Designing a minibinder against a Collinsella DeoR-like sensor domain

A phenylalanine on a β-strand sits at the heart of this site, where several hydrophobic side chains of the starting binder converge. The target is a DeoR-like transcriptional repressor C-terminal sensor domain-containing protein from Collinsella, and the binder is a 78-residue miniprotein.

Target sequence: MTNSLSAFSLLEAREDCELCPVGGMYRRRTAAFVGPMAEDTLRALGIDTAFIGANGILDGDVSTSNMDEGRIQQLAFSKADSRYLIADSSKIGKRDFYTFCRLDSLDAVVCEPSIAAEDRAAIEEHTQIIC

Starting binder: NSRVRRVFAGGSGKGVLASALSKDGETSIVAFEVSPEIAAVLRRVFRNAPAEIERRDDDVVVTFELTREDLEAARRAR

Folding the sequences together gives this model.
Amino acid sequence: MTNSLSAFSLLEAREDCELCPVGGMYRRRTAAFVGPMAEDTLRALGIDTAFIGANGILDGDVSTSNMDEGRIQQLAFSKADSRYLIADSSKIGKRDFYTFCRLDSLDAVVCEPSIAAEDRAAIEEHTQIIC
Amino acid sequence: NSRVRRVFAGGSGKGVLASALSKDGETSIVAFEVSPEIAAVLRRVFRNAPAEIERRDDDVVVTFELTREDLEAARRAR
């Protein structure tokens, strides 16, 4: 399951899988589908595990640049029983426009092994880190 | 009790790409567009899963074929 056109196109050429696009209003900047129709589609689907990216991590808040994308991320995390953030340490110390979850609600954050000690500690204050 | 875990993969930026079900319904195919360092971390987390790697400029796309056990083992590793 994905709301990304670029991601759909990446897997579309595979003959060994069944794709489930989450469609709605197309956001050209991120090549992703968002809005009420995408949210209704996602709400109707079962999700066990969610892997989500972010633009900023600050004071335990996880944020993104666009509210409509943040609503999709927030909804996916609310449905999943396993929640992982994939983010490099360049996102730490930044706050973007829309906060969509707390680090405390995540099972783990996946970061690079070269992450600085202070950045690692900022995550570990709230959740587990896999690096 | 062997239902494959349904995976959502999405977000802003390049951190995560997509997931799909395999045709036999036994695995989730999950692709990540991440730095080579994060790709190596994911390969350690999912070390028992088949993986394909494709270079994209400064990043890689790593695609895993994940079982329910692979996803549950990652959860227990924390």

Every structure and binding effect described here is predicted by computation, not measured. Each design makes replacements in the baseline, the best binder so far, and is compared with it.

1. What does V16Q do in the binder's second strand? It is predicted to improve binding and becomes the baseline. Valine lay against target F51, I52 and I86, whereas glutamine hydrogen-bonds to target S4 and S6 and touches A7. Binder L17 takes over F51 and I52, so the gain may come from adding polar contacts while that hydrophobic patch stays covered.

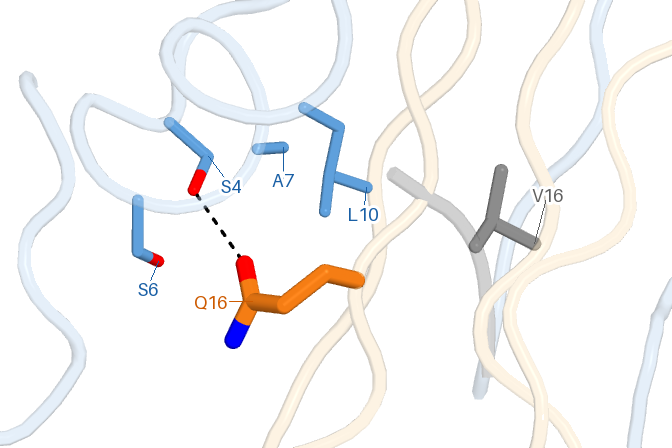
V16Q near target S4, S6, A7 and L10, with the old binder overlaid on the new pose, the old side chain gray, the new one orange and target residues blue. Only one of the repeated predictions is pictured each time, with dashes for its possible hydrogen bonds; the discussion ignores those that don't recur across predictions.

2. How does R6N+G10D+S19A+K23E fare? The set is predicted to impair binding and is dropped. Binder loop position 6 loses its salt bridge to target D48, and E23 brings a negative charge beside target D16. In the strands, binder D10 gains a hydrogen bond to target Q73, while A19 loses one to target M1. Poorer charge matching is a plausible cause, though no replacement is isolated.

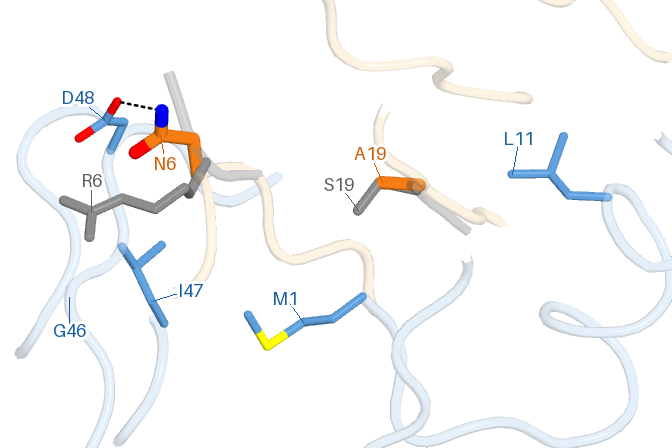
R6N and S19A with target M1, L11, G46, I47 and D48.

3. What follows from Q16S+L21A+R56K+L71V? This design is predicted to destabilize the complex, so the baseline stands. The shorter serine at 16 keeps the hydrogen bond to target S6 but not S4. In the binder's second helix, V71 meets target T49 where leucine reached F51. Either loss could matter, while contacts at binder positions 21 and 56 hardly change.

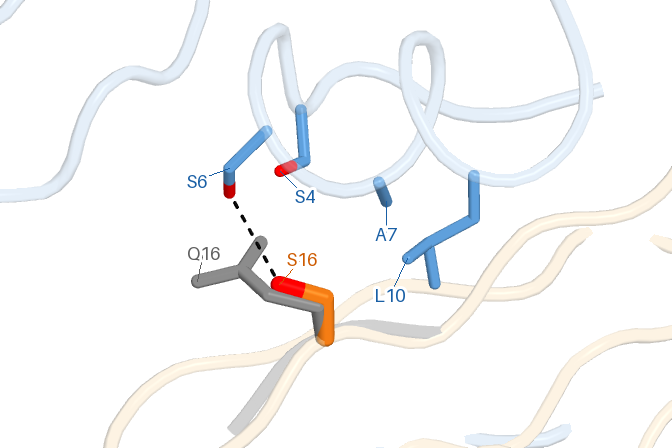
Q16S beside target S4, S6, A7 and L10.

4. What happens with I29W+V41Y? The pair is predicted to impair binding severely and is discarded. Tryptophan in the third strand adds contact with target D16. Tyrosine in the first helix hydrogen-bonds to the backbone of target C131 but leaves V110, and binder R44 loses its own bond to C131. The larger rings may disturb the fit.

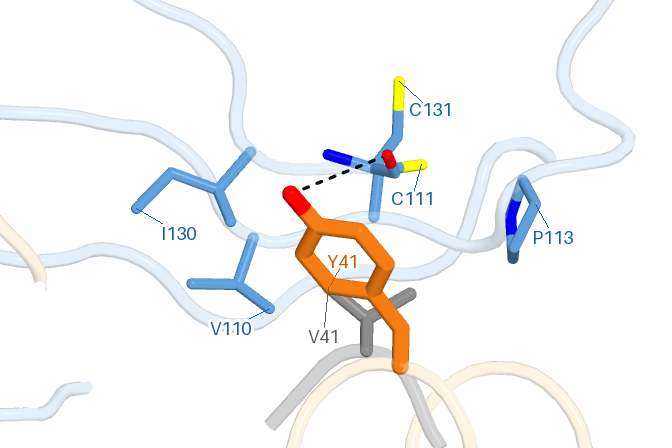
V41Y among target V110, C111, P113, I130 and C131.

5. How does G10A+A74M compare? It is predicted to stabilize the complex, and both replacements enter the baseline. Alanine preserves the first strand's backbone bonds to target F51 and G53. In the second helix, A74 only grazed target Y84, but methionine reaches F51, Y84 and I130. Filling this hydrophobic patch probably helps, although the two effects cannot be separated.

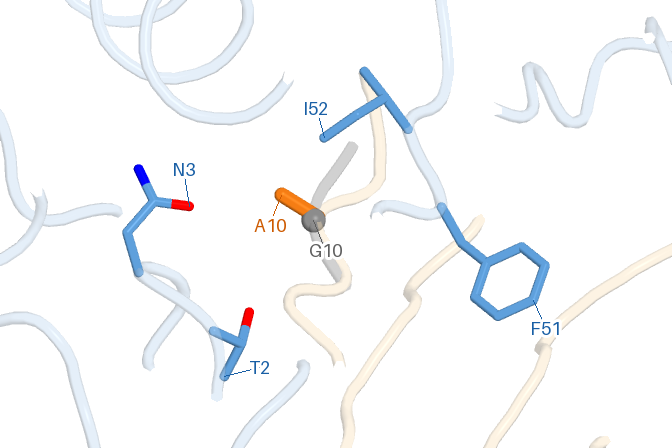
G10A with target T2, N3, F51 and I52.

6. What does V41Y do alone? It is predicted to destabilize the complex greatly and is not kept. Valine touched target P113, I130 and C131. Tyrosine gives up P113, and binder R44 again loses its hydrogen bond to C131. This spot appears to suit a compact side chain better than a long aromatic one.

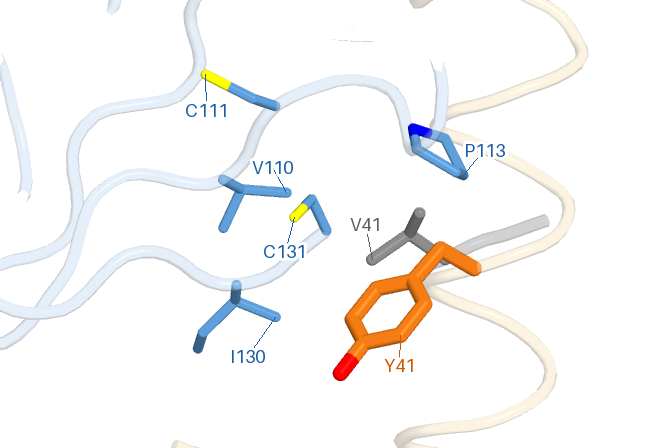
V41Y beside target V110, C111, P113, I130 and C131.

7. What comes of R75H in the second helix? Predicted binding is essentially unchanged, and the baseline stays. Arginine formed salt bridges with target D81 and D107 and hydrogen bonds with D81 and S82, while histidine bonds to Y84 instead. Those salt bridges may contribute little overall, as often happens when water competes for charged groups.

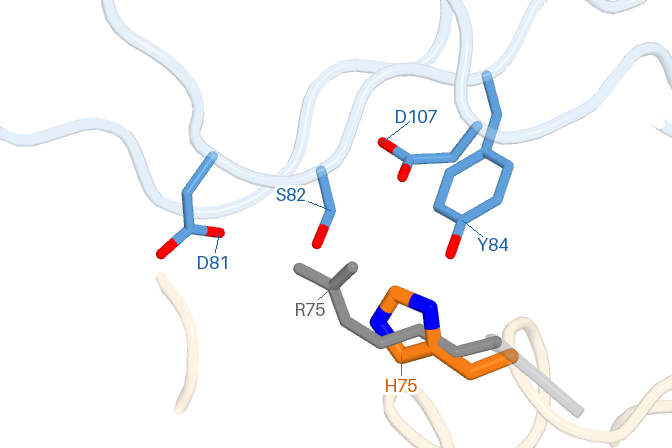
R75H with target D81, S82, Y84 and D107.

8. Where does Q16V+K23R lead? The combination is predicted to impair binding and is set aside. Valine returns to target F51 and I86, surrendering the bonds to S4 and S6. Arginine at loop position 23 loses lysine's contacts with target E15 and C17, and binder R5 also sheds polar contacts. The reversal at 16 probably contributes, given design 1.

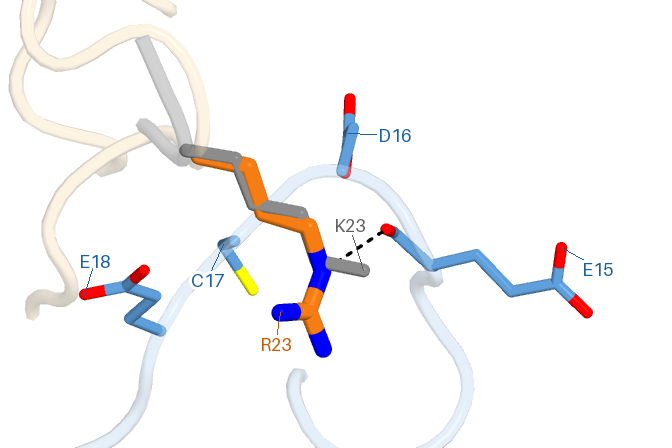
K23R next to target E15, D16, C17 and E18.

9. What about R5V+K23R+A31G+R44M? Together they are predicted to destabilize the complex, and none is retained. Valine at loop position 5 cannot reproduce arginine's hydrogen bonds to target D48, T49 and S82 or its salt bridge to D81. Binder G31 loses target L10 and L11, M44 loses target C131, and R23 loses target C17. The cost may be spread across these sites.

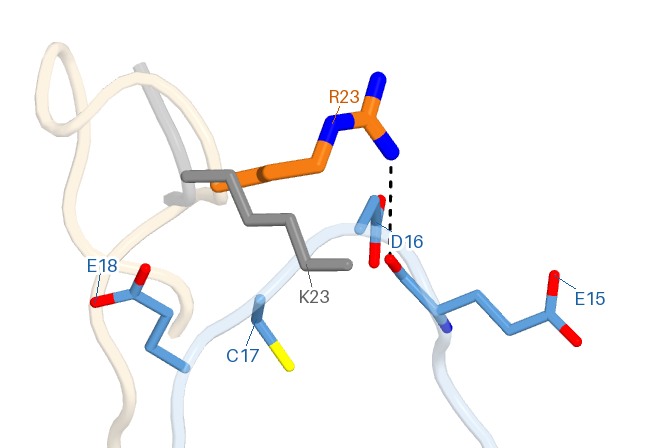
K23R with the target loop from E15 to E18.

10. How does the complex respond to R5S+S19I+L21V+T63E? These replacements are predicted to impair binding, leaving the baseline in place. Serine lacks the polar network of binder R5, and I19 in the second strand no longer hydrogen-bonds to target M1. Binder V21 keeps its backbone pairing. A new salt bridge from binder E63 to target R14 apparently does not compensate.

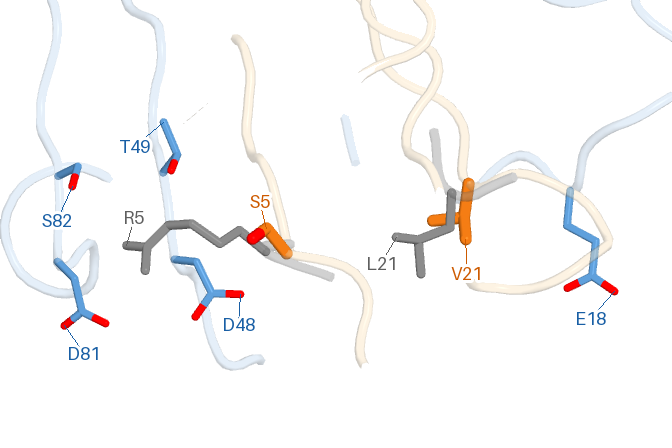
R5S and L21V with target E18, D48, T49, D81 and S82.

11. What does F8R+A9V do in the first strand? It is predicted to destabilize the complex and is dropped. Binder F8 filled a largely hydrophobic pocket that includes target V22, L42, I47, I52, I72 and A76. Arginine retains only backbone pairing with target T49, and valine loses alanine's bonds to target M1 and T2. A charged group is probably ill suited to this pocket.

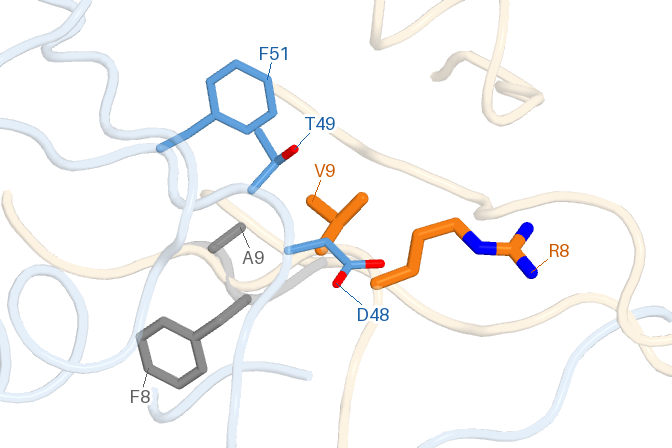
F8R and A9V near target D48, T49 and F51, with the old binder overlaid on the new pose.

12. And F8R+Q16E? This pair is predicted to impair binding, so the baseline holds. Arginine touches target A50 and I52 but loses most of the pocket, along with the backbone bonds to T49 and F51. Glutamate at 16 makes neither of glutamine's bonds to the target serines. Both changes could contribute.

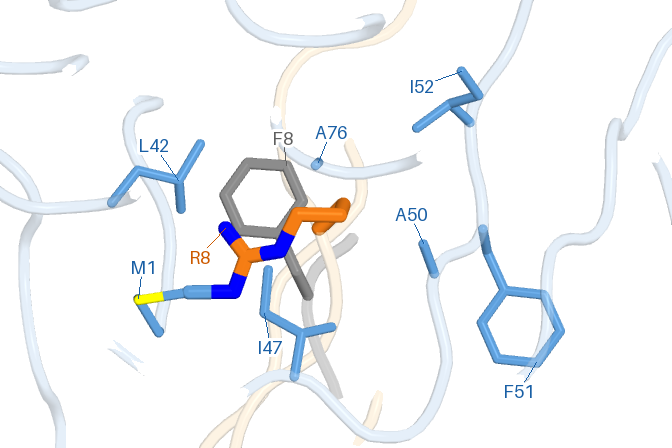
F8R among target M1, L42, I47, A50, F51, I52 and A76.

13. What results from S12T+G15Q+M74I+R75Y? The design is predicted to improve binding and becomes the baseline. In the binder loop, T12 keeps a hydrogen bond to target N55 but not T64, and Q15 only brushes the target. In the second helix, I74 covers the same patch as methionine, while Y75 gives up arginine's salt bridges. These contacts do not explain the gain. Changes elsewhere might, as binder R3 now pairs with target D48 and binder Q16 reaches target L10 and the S6 backbone.

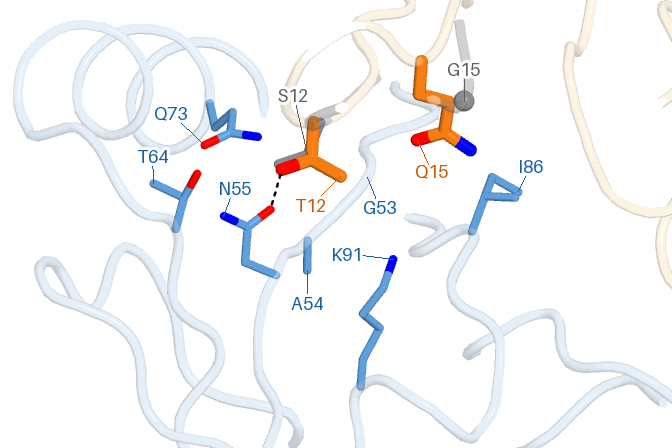
S12T and G15Q with target G53, A54, N55, T64 and I86.

14. What is the effect of I74L? It is predicted to leave binding about the same, and isoleucine stays. Both side chains rest against target F51, Y84 and I130, suggesting that this patch accepts hydrophobic residues of similar size with different branching.

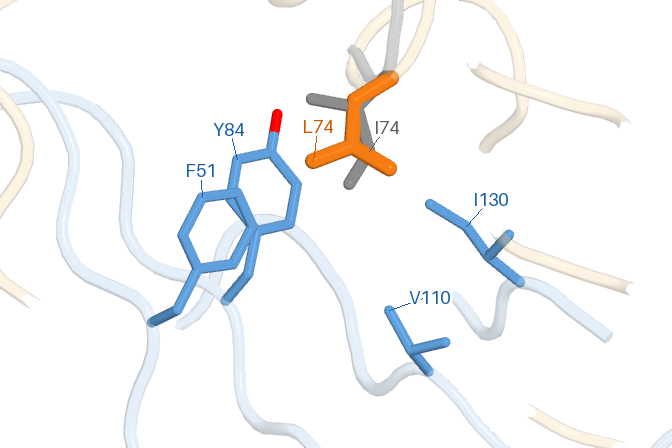
I74L against target F51, Y84, V110 and I130.

15. How does F8I+A9Q+Q15Y+E37N turn out? It is predicted to destabilize the complex severely and is discarded. Isoleucine reaches only target L42 in the pocket, and binder positions 8 and 9 both lose their backbone bonds. In the first helix, N37 loses the hydrogen bond to target S114. Binder Y15 gains one to target D88, but disrupted strand pairing likely outweighs it.

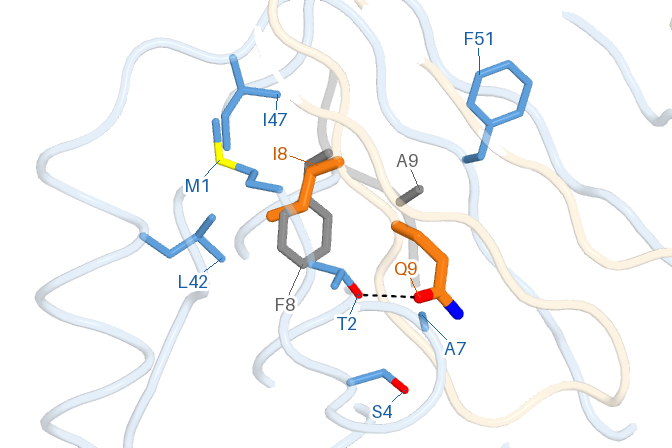
F8I and A9Q with target M1, T2, L42, I47 and F51.

16. What does F8K do? It is predicted to impair binding, so phenylalanine remains. Lysine preserves the backbone bonds to target T49 and F51 but packs against only I47 and A76, and binder R5 loses polar contacts. This single replacement suggests that filling the pocket matters even when the backbone pairing survives.

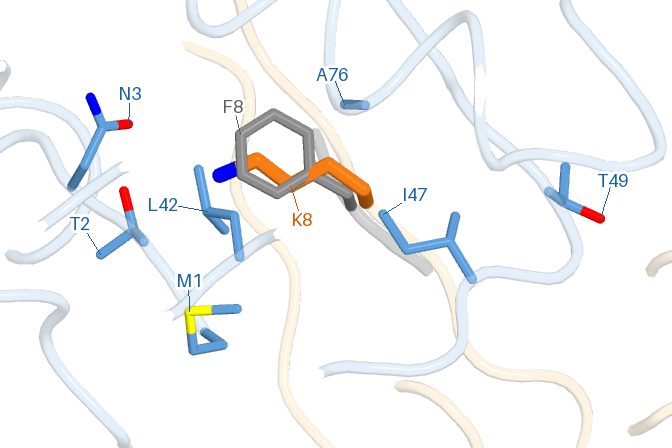
F8K among target M1, T2, N3, L42, I47, T49 and A76.

17. What happens with S19H+L21F+S22N+R78I? The set is predicted to impair binding greatly and is not adopted. In the second strand, H19 and F21 keep their backbone bonds, and N22 remains peripheral. At the binder's C-terminus, isoleucine still touches target A108, Q128 and I130 but loses arginine's salt bridge and hydrogen bond to D107. Binder R3, R5 and Q16 also lose polar contacts, so the large effect cannot be assigned to R78I alone.

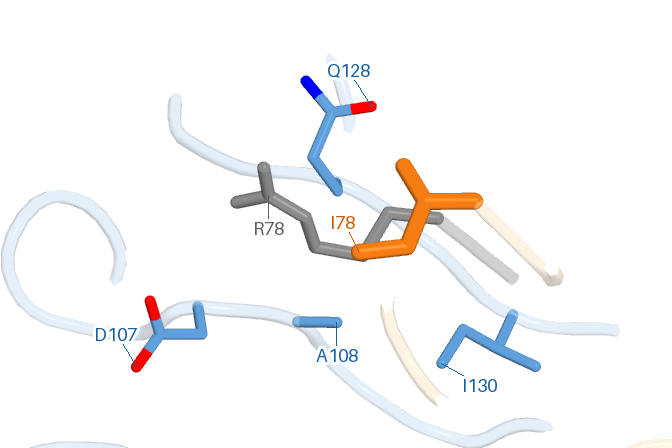
R78I with target D107, A108, Q128 and I130.

The best binder is design 13, which carries G10A+S12T+G15Q+V16Q+A74I+R75Y relative to the start. Together these replacements are predicted to improve binding greatly, and the interface is modelled with confidence.

Final binder: NSRVRRVFAAGTGKQQLASALSKDGETSIVAFEVSPEIAAVLRRVFRNAPAEIERRDDDVVVTFELTREDLEAIYRAR

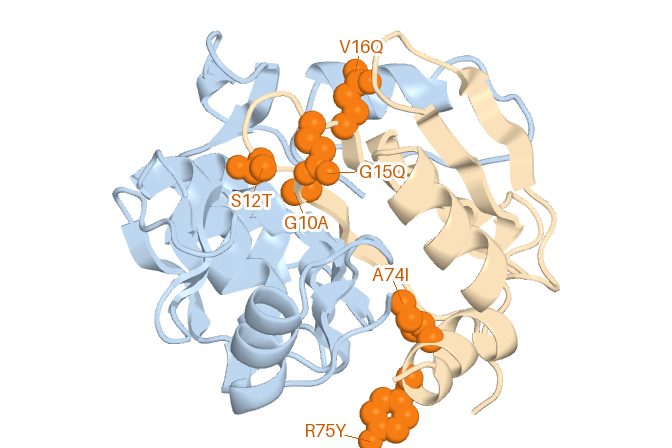
The whole final complex, with the target pale blue, the binder pale orange and side chains that differ from the start as orange spheres.

What does this target want from a binder? The predictions favor a binder strand that pairs with the target backbone from T49 to G53 and at M1, with binder F8 filling the adjacent hydrophobic pocket. Around target F51 they favor nonpolar packing from binder V7, V30, F32 and L71, plus isoleucine or leucine at 74, where methionine also fits. Glutamine is preferred to valine at binder position 16, and valine to tyrosine at 41.

Near the target's acidic loops, the favored designs retain binder R5, R6, K23 and R78, though these were only changed alongside other residues. Binder position 75 does not appear to need a charge. The predictions argue against a charged or smaller residue at binder position 8, a bulky ring at 41, and replacements that break the backbone pairing.